# Side-chain substitutions in a minibinder against an NYN domain-containing protein

The target was an NYN domain-containing protein from Candidatus Uhrbacteria, possibly a single domain of the full protein. Its binding site was a largely helical surface, with a hydrophobic patch bordered by charged residues and loops. The binder was a helical miniprotein of 80 residues. Every structure and binding outcome described here was predicted by computation, and none was measured.

Target sequence: MQHADQKVGIFIDSQNMYHSARHLFNRRVNFKNILEDAVAGRKLIRAMAYVISTKTEEEQPFFEALEKTGIELREKELIEYASGAKKADWDVGMAIDVVRMLDMLDVVILITGDGDFVPLVDFAQNRGRIVEIMSFGETTSSRLIEAADRFRDLSKEKKRYLFFSHPKHG

Starting binder sequence: MSEYDRAVDRAYARILAHKERRIRELGVRLTPRQARLLDENARRIYDALRRDPSLGWRERADVEAFAMVWYDALIRLLRQ

Here is the predicted structure of the unmutated complex.
Amino acid sequence: MQHADQKVGIFIDSQNMYHSARHLFNRRVNFKNILEDAVAGRKLIRAMAYVISTKTEEEQPFFEALEKTGIELREKELIEYASGAKKADWDVGMAIDVVRMLDMLDVVILITGDGDFVPLVDFAQNRGRIVEIMSFGETTSSRLIEAADRFRDLSKEKKRYLFFSHPKHG
Amino acid sequence: MSEYDRAVDRAYARILAHKERRIRELGVRLTPRQARLLDENARRIYDALRRDPSLGWRERADVEAFAMVWYDALIRLLRQ
Repeated sequence: MQHADQKVGIFIDSQNMYHSARHLFNRRVNFKNILEDAVAGRKLIRAMAYVISTKTEEEQPFFEALEKTGIELREKELIEYASGAKKADWDVGMAIDVVRMLDMLDVVILITGDGDFVPLVDFAQNRGRIVEIMSFGETTSSRLIEAADRFRDLSKEKKRYLFFSHPKHG
Repeated sequence: MSEYDRAVDRAYARILAHKERRIRELGVRLTPRQARLLDENARRIYDALRRDPSLGWRERADVEAFAMVWYDALIRLLRQ
């Protein structure tokens, strides 16, 4: 149940969302509308996005859109595993930020479909916090959906959460 | 060195000891790259605590407790 007095923290796994939207729909994510609906008239304490530093021009408009919404960015370079596969390791950083702020929050809102966050969901709930997930249902871990107190499937409102044409400039 | 900095150093040491203990208990043999990955994750946790000296003891204890949960999950993944 949502109440206007609830203190919310919003934590965005940006690469997960970027790649899911691109894979499923070949569209950009409307983070302003996601943020608005995640807050839902409650008290926003922090909104943070976790991004991999990259050299590609393809991802640069994505970072610019995030900054324009007033979301705080945390950047990190790719870290290569022993297997030779490149992997961003931001999920521990995001999780640690949630945990260290947990006493300040009533609701933790995770914008991700990555099931590796299930231990974080369990941890926050065991501390008495509500955990809400917003992500595209097709690429969201079923374990994550089952663990969360609430799940909003962004794919059910594509016109609100995706851009269907490139924004016109000027 | 502040008392906060010493508390963070002690928390970091406990997290590393936990990681090493769980590697032994689960019988995981790590490549050098996997070992570096685990150390890099520990460093990120350490840095997060060091960057925010306004944290109280409860917040630090929660981060430490979660770090142990996180390492249990990560080590099991690397076992595969």

In the starting model, binder helix 3 placed Phe66 against target Ala95, Ile96, Val99, Leu120 and Phe123, and Trp70 against target Asp91 and Val92. Binder helix 2 added packing through Asn41 and Ile45. Binder Arg44, Asp52 and Asp62 formed salt bridges with target Asp89, Arg100 and Arg127, respectively. Each step applied two substitutions to the baseline, the best design up to that point, and was judged against it.

## The binder loop and the start of helix 3

Step 1 combined D62N with V63I and came out behind in the prediction. Binder Asp62 had paired with target Arg127 and rested on Phe123, while lying near the like-charged Asp103. Asparagine removed that charge conflict but retained only a hydrogen bond to Arg127. Binder Ile63 touched target Ile96 and Arg100, as valine had. Either the lost aspartate contacts or the bulk of isoleucine could have been responsible.

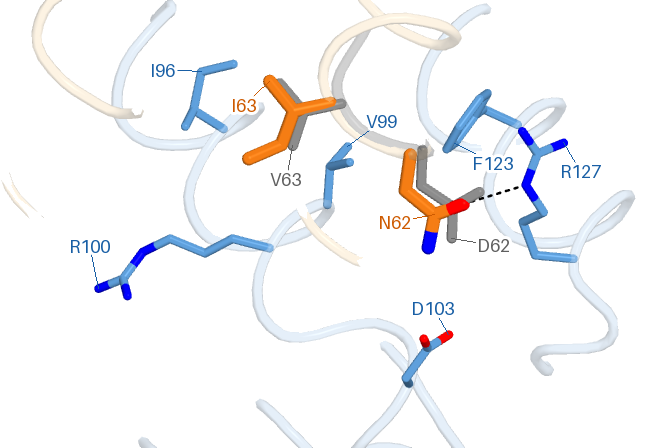
D62N and V63I near target Ile96, Arg100, Asp103 and Arg127, with old side chains in gray, new ones in orange and target residues in blue. Each close-up shows one of several predicted models, with close polar atoms joined by dashes; the text goes by what most predictions agree on, which may be fewer bonds.

Step 2, L55E with E59Y, ranked lower than the baseline. Binder Leu55 had lain against target Arg100, whereas glutamate found no lasting contact. Binder Tyr59 took up packing on Arg100 and replaced a negative charge near target Asp103, but these changes apparently did not make up for the leucine.

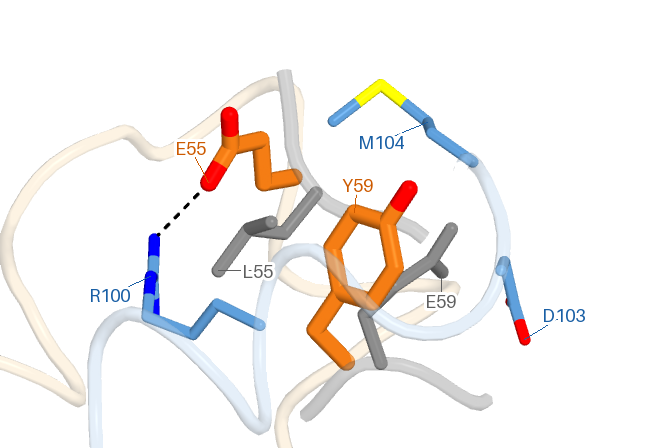
L55E and E59Y with target Arg100, Asp103 and Met104.

In step 3, L55Y and D62Y sent computed binding sharply down. The variant could not be placed reliably on the target, so its contacts were unknown. The tyrosines replaced both the leucine on target Arg100 and the charged partner of target Arg127, and their rings may have been too bulky for this edge of the site.

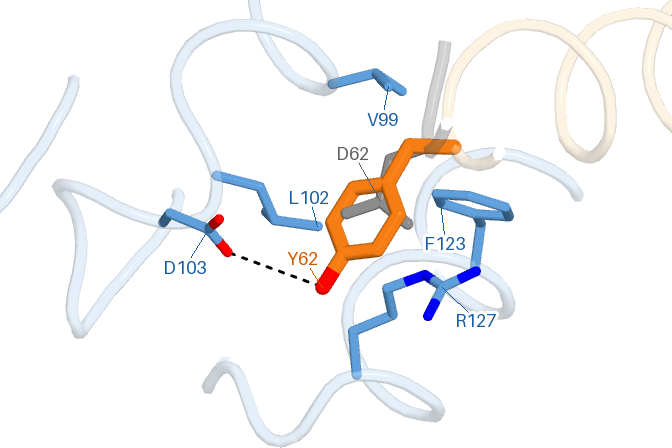
D62Y with target Val99, Asp103, Phe123 and Arg127.

## The hydrophobic patch

Step 4 paired R44Y with F66L and was computed to be strongly unfavorable. No dependable arrangement of the complex emerged. Tyrosine could not reproduce the salt bridge from binder Arg44 to target Asp89, and leucine offered the hydrophobic patch less surface than binder Phe66. The two effects could not be separated.

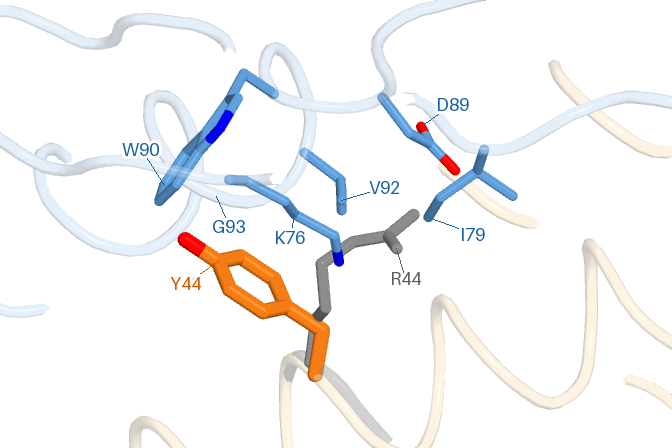
R44Y, overlaid on the earlier design's pose, with target Lys76, Asp89 and Val92.

Step 5 introduced L37I and F66M, and the variant ranked far lower. Its position on the target was uncertain. Because binder Leu37 had made no stable contact in the baseline, the likelier cause was position 66, where a flexible methionine may have filled the patch less well than a rigid ring.

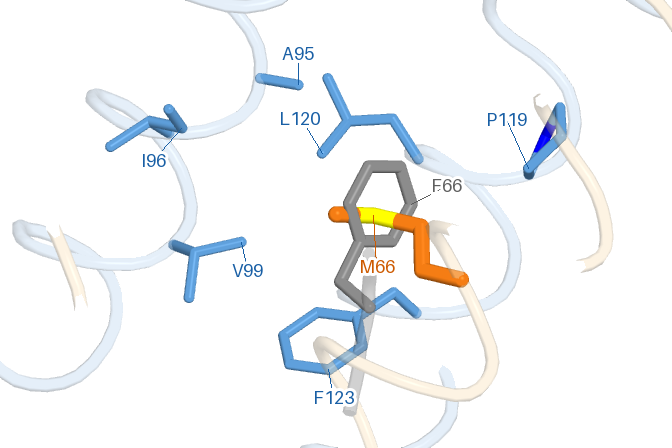
F66M among target Ala95, Ile96, Val99, Leu120 and Phe123.

With R33V and F66I, step 6 came out far behind in the prediction, again without a trustworthy binding mode. Binder Arg33 had touched only target Ala82, whereas Phe66 had spanned the patch from target Ala95 to Phe123. Isoleucine is shorter and branches close to the backbone, so it plausibly lacked that reach.

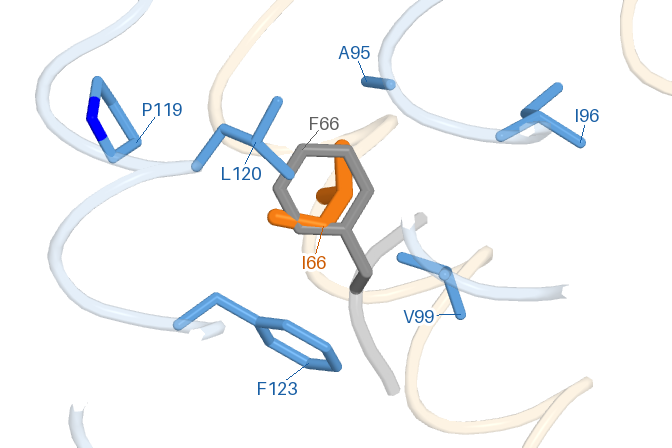
F66I facing target Ile96, Val99, Leu120 and Phe123.

## The target surface around Val92 and Ile96

Step 7 made E40K and W70V, and computed binding went down steeply. Binder position 40 had no persistent contact with either side chain. Binder Val70 touched target Trp90 but gave up the tryptophan's contacts with Asp91 and Val92. Binder Ile45 also left target Val92, and binder Val63 and Phe66 left target Ile96, suggesting that the large indole had helped seat its neighbors.

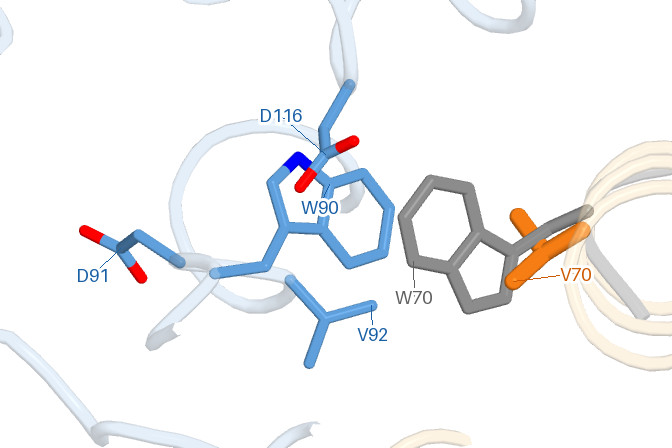
W70V with target Trp90, Asp91, Val92 and Asp116.

Step 8 combined R44Q with D62N and came out ahead in the prediction. Binder Arg44 had bridged to target Asp89 but also sat close to the positive target Lys76. Neutral Gln44 instead packed against target Val92 and hydrogen-bonded to the backbone of Gly93. Binder Asn62 hydrogen-bonded to both target Asp103 and Arg127, as an amide can by serving as donor and acceptor. Binder Trp70, Ala73 and Leu77 also gained contact with target Trp90.

Relief of two charge conflicts was a plausible explanation, although neither substitution was tested alone. D62N had also been part of step 1, so its value may have depended on its partner or been masked there. R44Q and D62N were both carried into the new baseline.

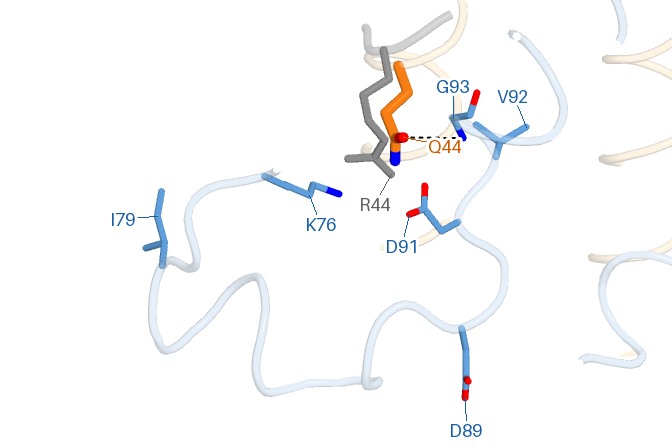
R44Q with target Lys76, Asp89, Val92 and Gly93.

Step 9, R58K with F66K, was computed to be highly unfavorable and gave no reliable complex. Binder Arg58 had only grazed target Asp103, and lysine preserved its charge. F66K was the more probable cause, since it put a charged group where a ring had sat among nonpolar target side chains.

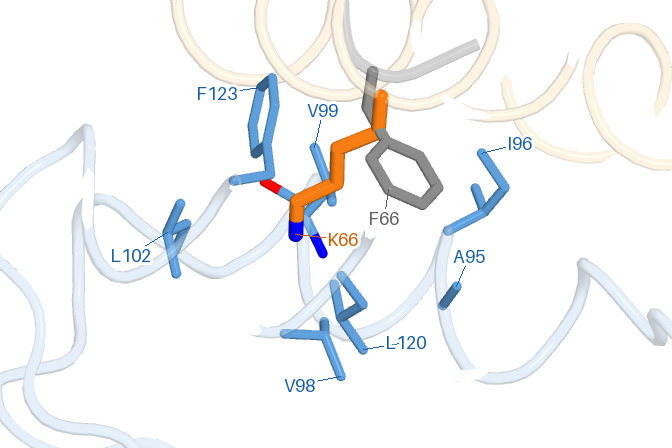
F66K, overlaid on the earlier design's pose, with target Ile96, Val99, Leu120 and Phe123.

In step 10, I45L and W70I ranked far below the baseline. Binder Ile45 had rested on target Ile96, and binder Trp70 on target Trp90, Val92 and Ala95. The variant's placement was too uncertain to show new contacts. As in step 7, a small branched residue may have been a poor replacement for the indole, although the altered shape at position 45 could have contributed.

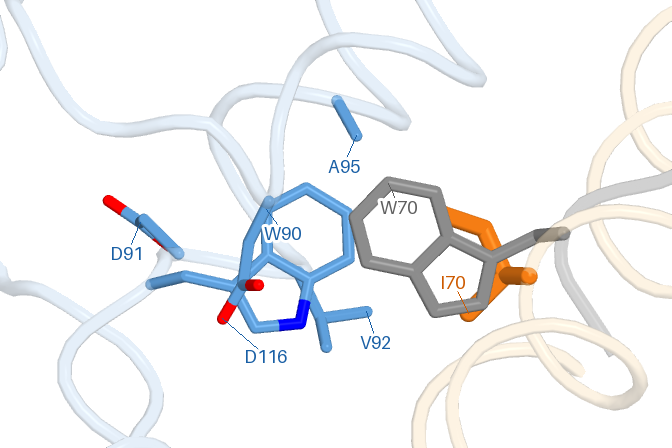
W70I with target Trp90, Val92 and Ala95.

Step 11 applied the reversion Q44R together with F66L, and computed binding fell a long way. Binder Arg44 touched target Ile79 in place of Val92 and the Gly93 backbone. Binder Leu66 kept target Leu120 and Phe123 but lost Ala95, Ile96 and Val99. The binder shifted, gaining contacts with target Val99, Pro119 and Phe123 through other residues while its own Asn41 and Ile45 lost their partners. This was consistent with leucine covering only one side of a patch that phenylalanine had bridged.

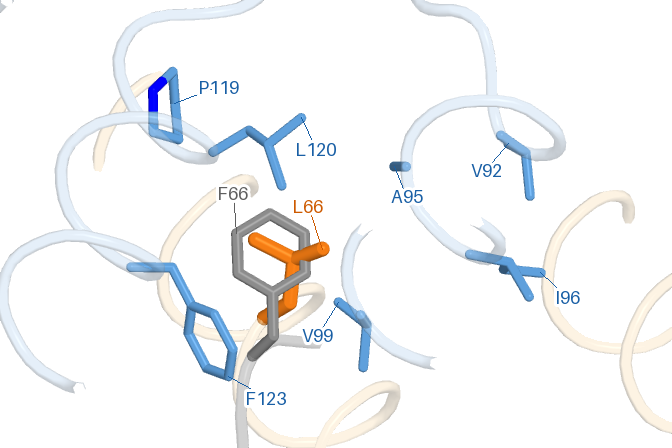
F66L among target Ala95, Ile96, Val99, Leu120 and Phe123.

Q44W and L77I, in step 12, came out far behind in the prediction. Binder Trp44 hydrogen-bonded to target Tyr81 and lay against Tyr81 and Asp91, abandoning the glutamine's contacts with Val92 and Gly93. Binder Ile77 did not keep the leucine's contact with target Trp90. Binder Asn41 and Ala73 also lost Trp90, and binder Trp70 lost target Ala95. The new Tyr81 contacts, including one from binder Glu40, seemed a poor exchange for these interactions.

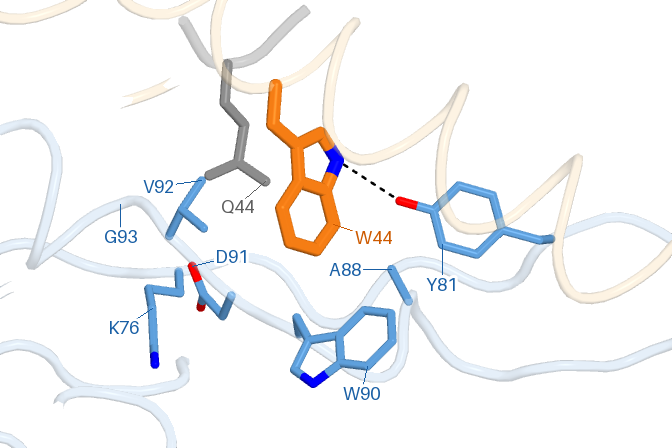
Q44W with target Tyr81, Trp90, Asp91, Val92 and Gly93.

## Along binder helix 3

Step 13 joined the reversion N62D to V63I and ranked lower. Binder Asp62 regained its salt bridge with target Arg127, but faced Asp103 with a like charge where asparagine had offered a hydrogen bond. Binder Ile63 kept target Arg100 and lost Ile96. V63I had now accompanied a predicted decline with either residue at position 62, which suggested, without proving, that valine fitted better.

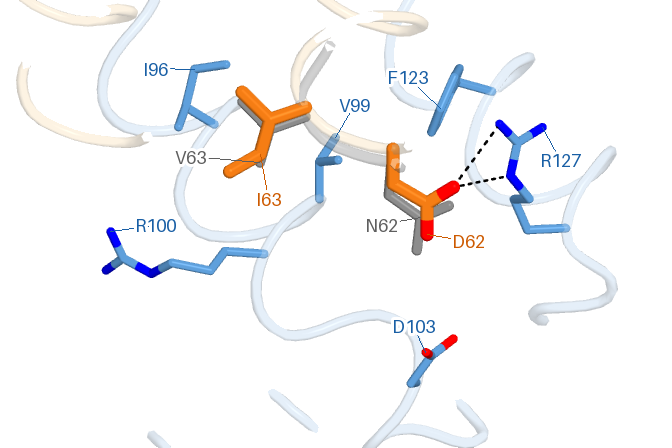
N62D and V63I with target Ile96, Arg100, Asp103 and Arg127.

Step 14, E40D with F66I, was computed to be very unfavorable, and no well-defined complex resulted. Binder Glu40 had lacked a stable contact, and aspartate kept its charge. Together with step 6, this pointed to the removal of the aromatic ring from the target's hydrophobic patch.

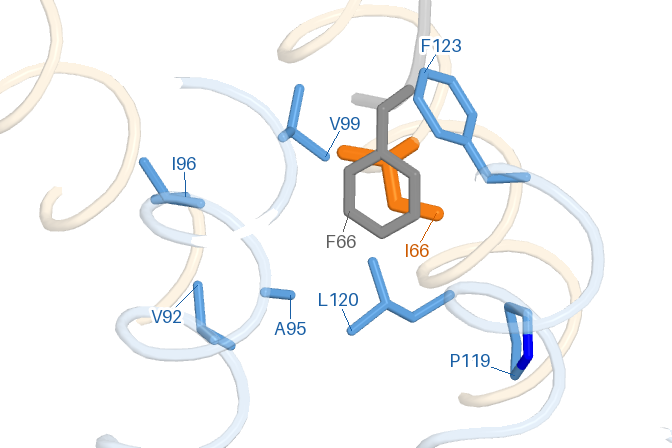
F66I with target Val92, Ala95, Ile96, Val99, Leu120 and Phe123.

Step 15 introduced W57A and R76E, and computed binding went up. Neither binder position held a steady contact with the target before or after, so direct contacts did not explain the result. Binder Arg58, next to the new alanine, gained a salt bridge with target Asp103, possibly through a local rearrangement. Both substitutions entered the baseline, with their separate contributions unknown.

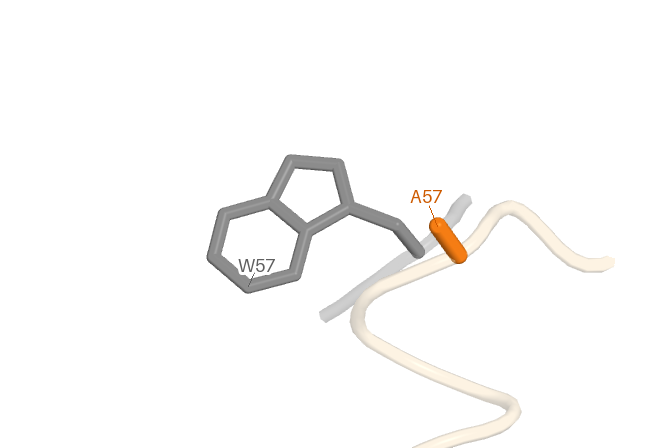
W57A on the binder, with no target residue near enough to be drawn.

## Binder helix 2 and the target backbone at Trp90

In step 16, N41Q and E59L ranked much lower than the baseline. Binder Gln41 kept the asparagine's hydrogen bond to the target Trp90 backbone and its packing on Val92, and added a bond to the Val92 backbone. Binder position 59 only brushed the target in either form. Binder Arg33, Leu37 and Val69 gained contacts with target Ala82, Tyr81 and Pro119, respectively. However, binder Arg43 lost its salt bridge to target Glu77, Ile45 its packing on target Ile96, and Asn62 its hydrogen bond to target Asp103. The longer amide may have gained its extra bond by displacing other parts of the interface.

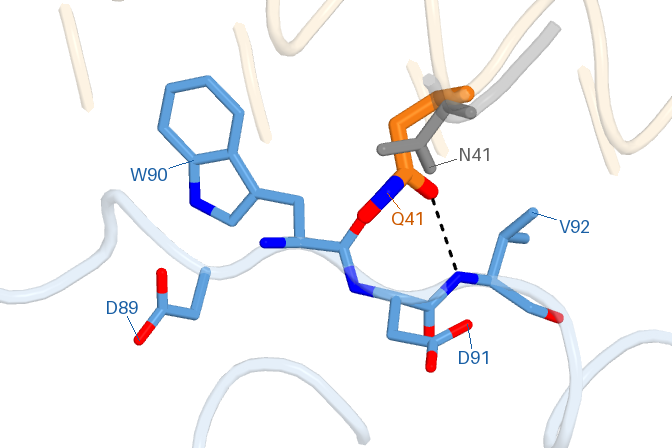
N41Q with target Asp89, Trp90, Asp91 and Val92.

## The interface as a whole

The best design was that of step 15, carrying R44Q, W57A, D62N and R76E. It ranked far higher than the starting design, and its interface was predicted with confidence.

Final binder sequence: MSEYDRAVDRAYARILAHKERRIRELGVRLTPRQARLLDENARQIYDALRRDPSLGARERANVEAFAMVWYDALIELLRQ

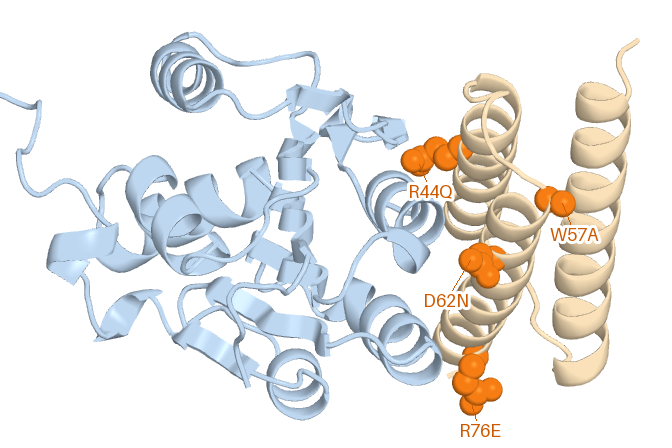
The final complex, with the target in pale blue, the binder in pale orange and side chains that differ from the start as orange spheres.

The predictions favored a binder with two aromatic anchors: Phe66 across target Ala95, Ile96, Val99, Leu120 and Phe123, and Trp70 against target Trp90, Val92 and Ala95. Every variant that replaced either ranked far lower, although each carried a second substitution. Aliphatic residues surrounded these anchors, with binder Ile45, Ala48 and Val63 on target Ile96, and binder Leu37, Ala73, Leu74 and Leu77 on target Trp90.

At the borders of the patch, the predictions favored neutral amides: binder Asn41 and Gln44 for the target backbone at Trp90 and Gly93, and binder Asn62 between target Asp103 and Arg127. Farther out, binder Arg43, Asp52 and Arg58 complemented the charges of target Glu77, Arg100 and Asp103, while binder Leu55 rested on target Arg100. The predictions disfavored designs with aliphatic or charged replacements for the anchors, larger side chains at binder positions 41, 44, 62 and 63, or a charge at 44 or 62 that met a like charge beside its salt-bridge partner.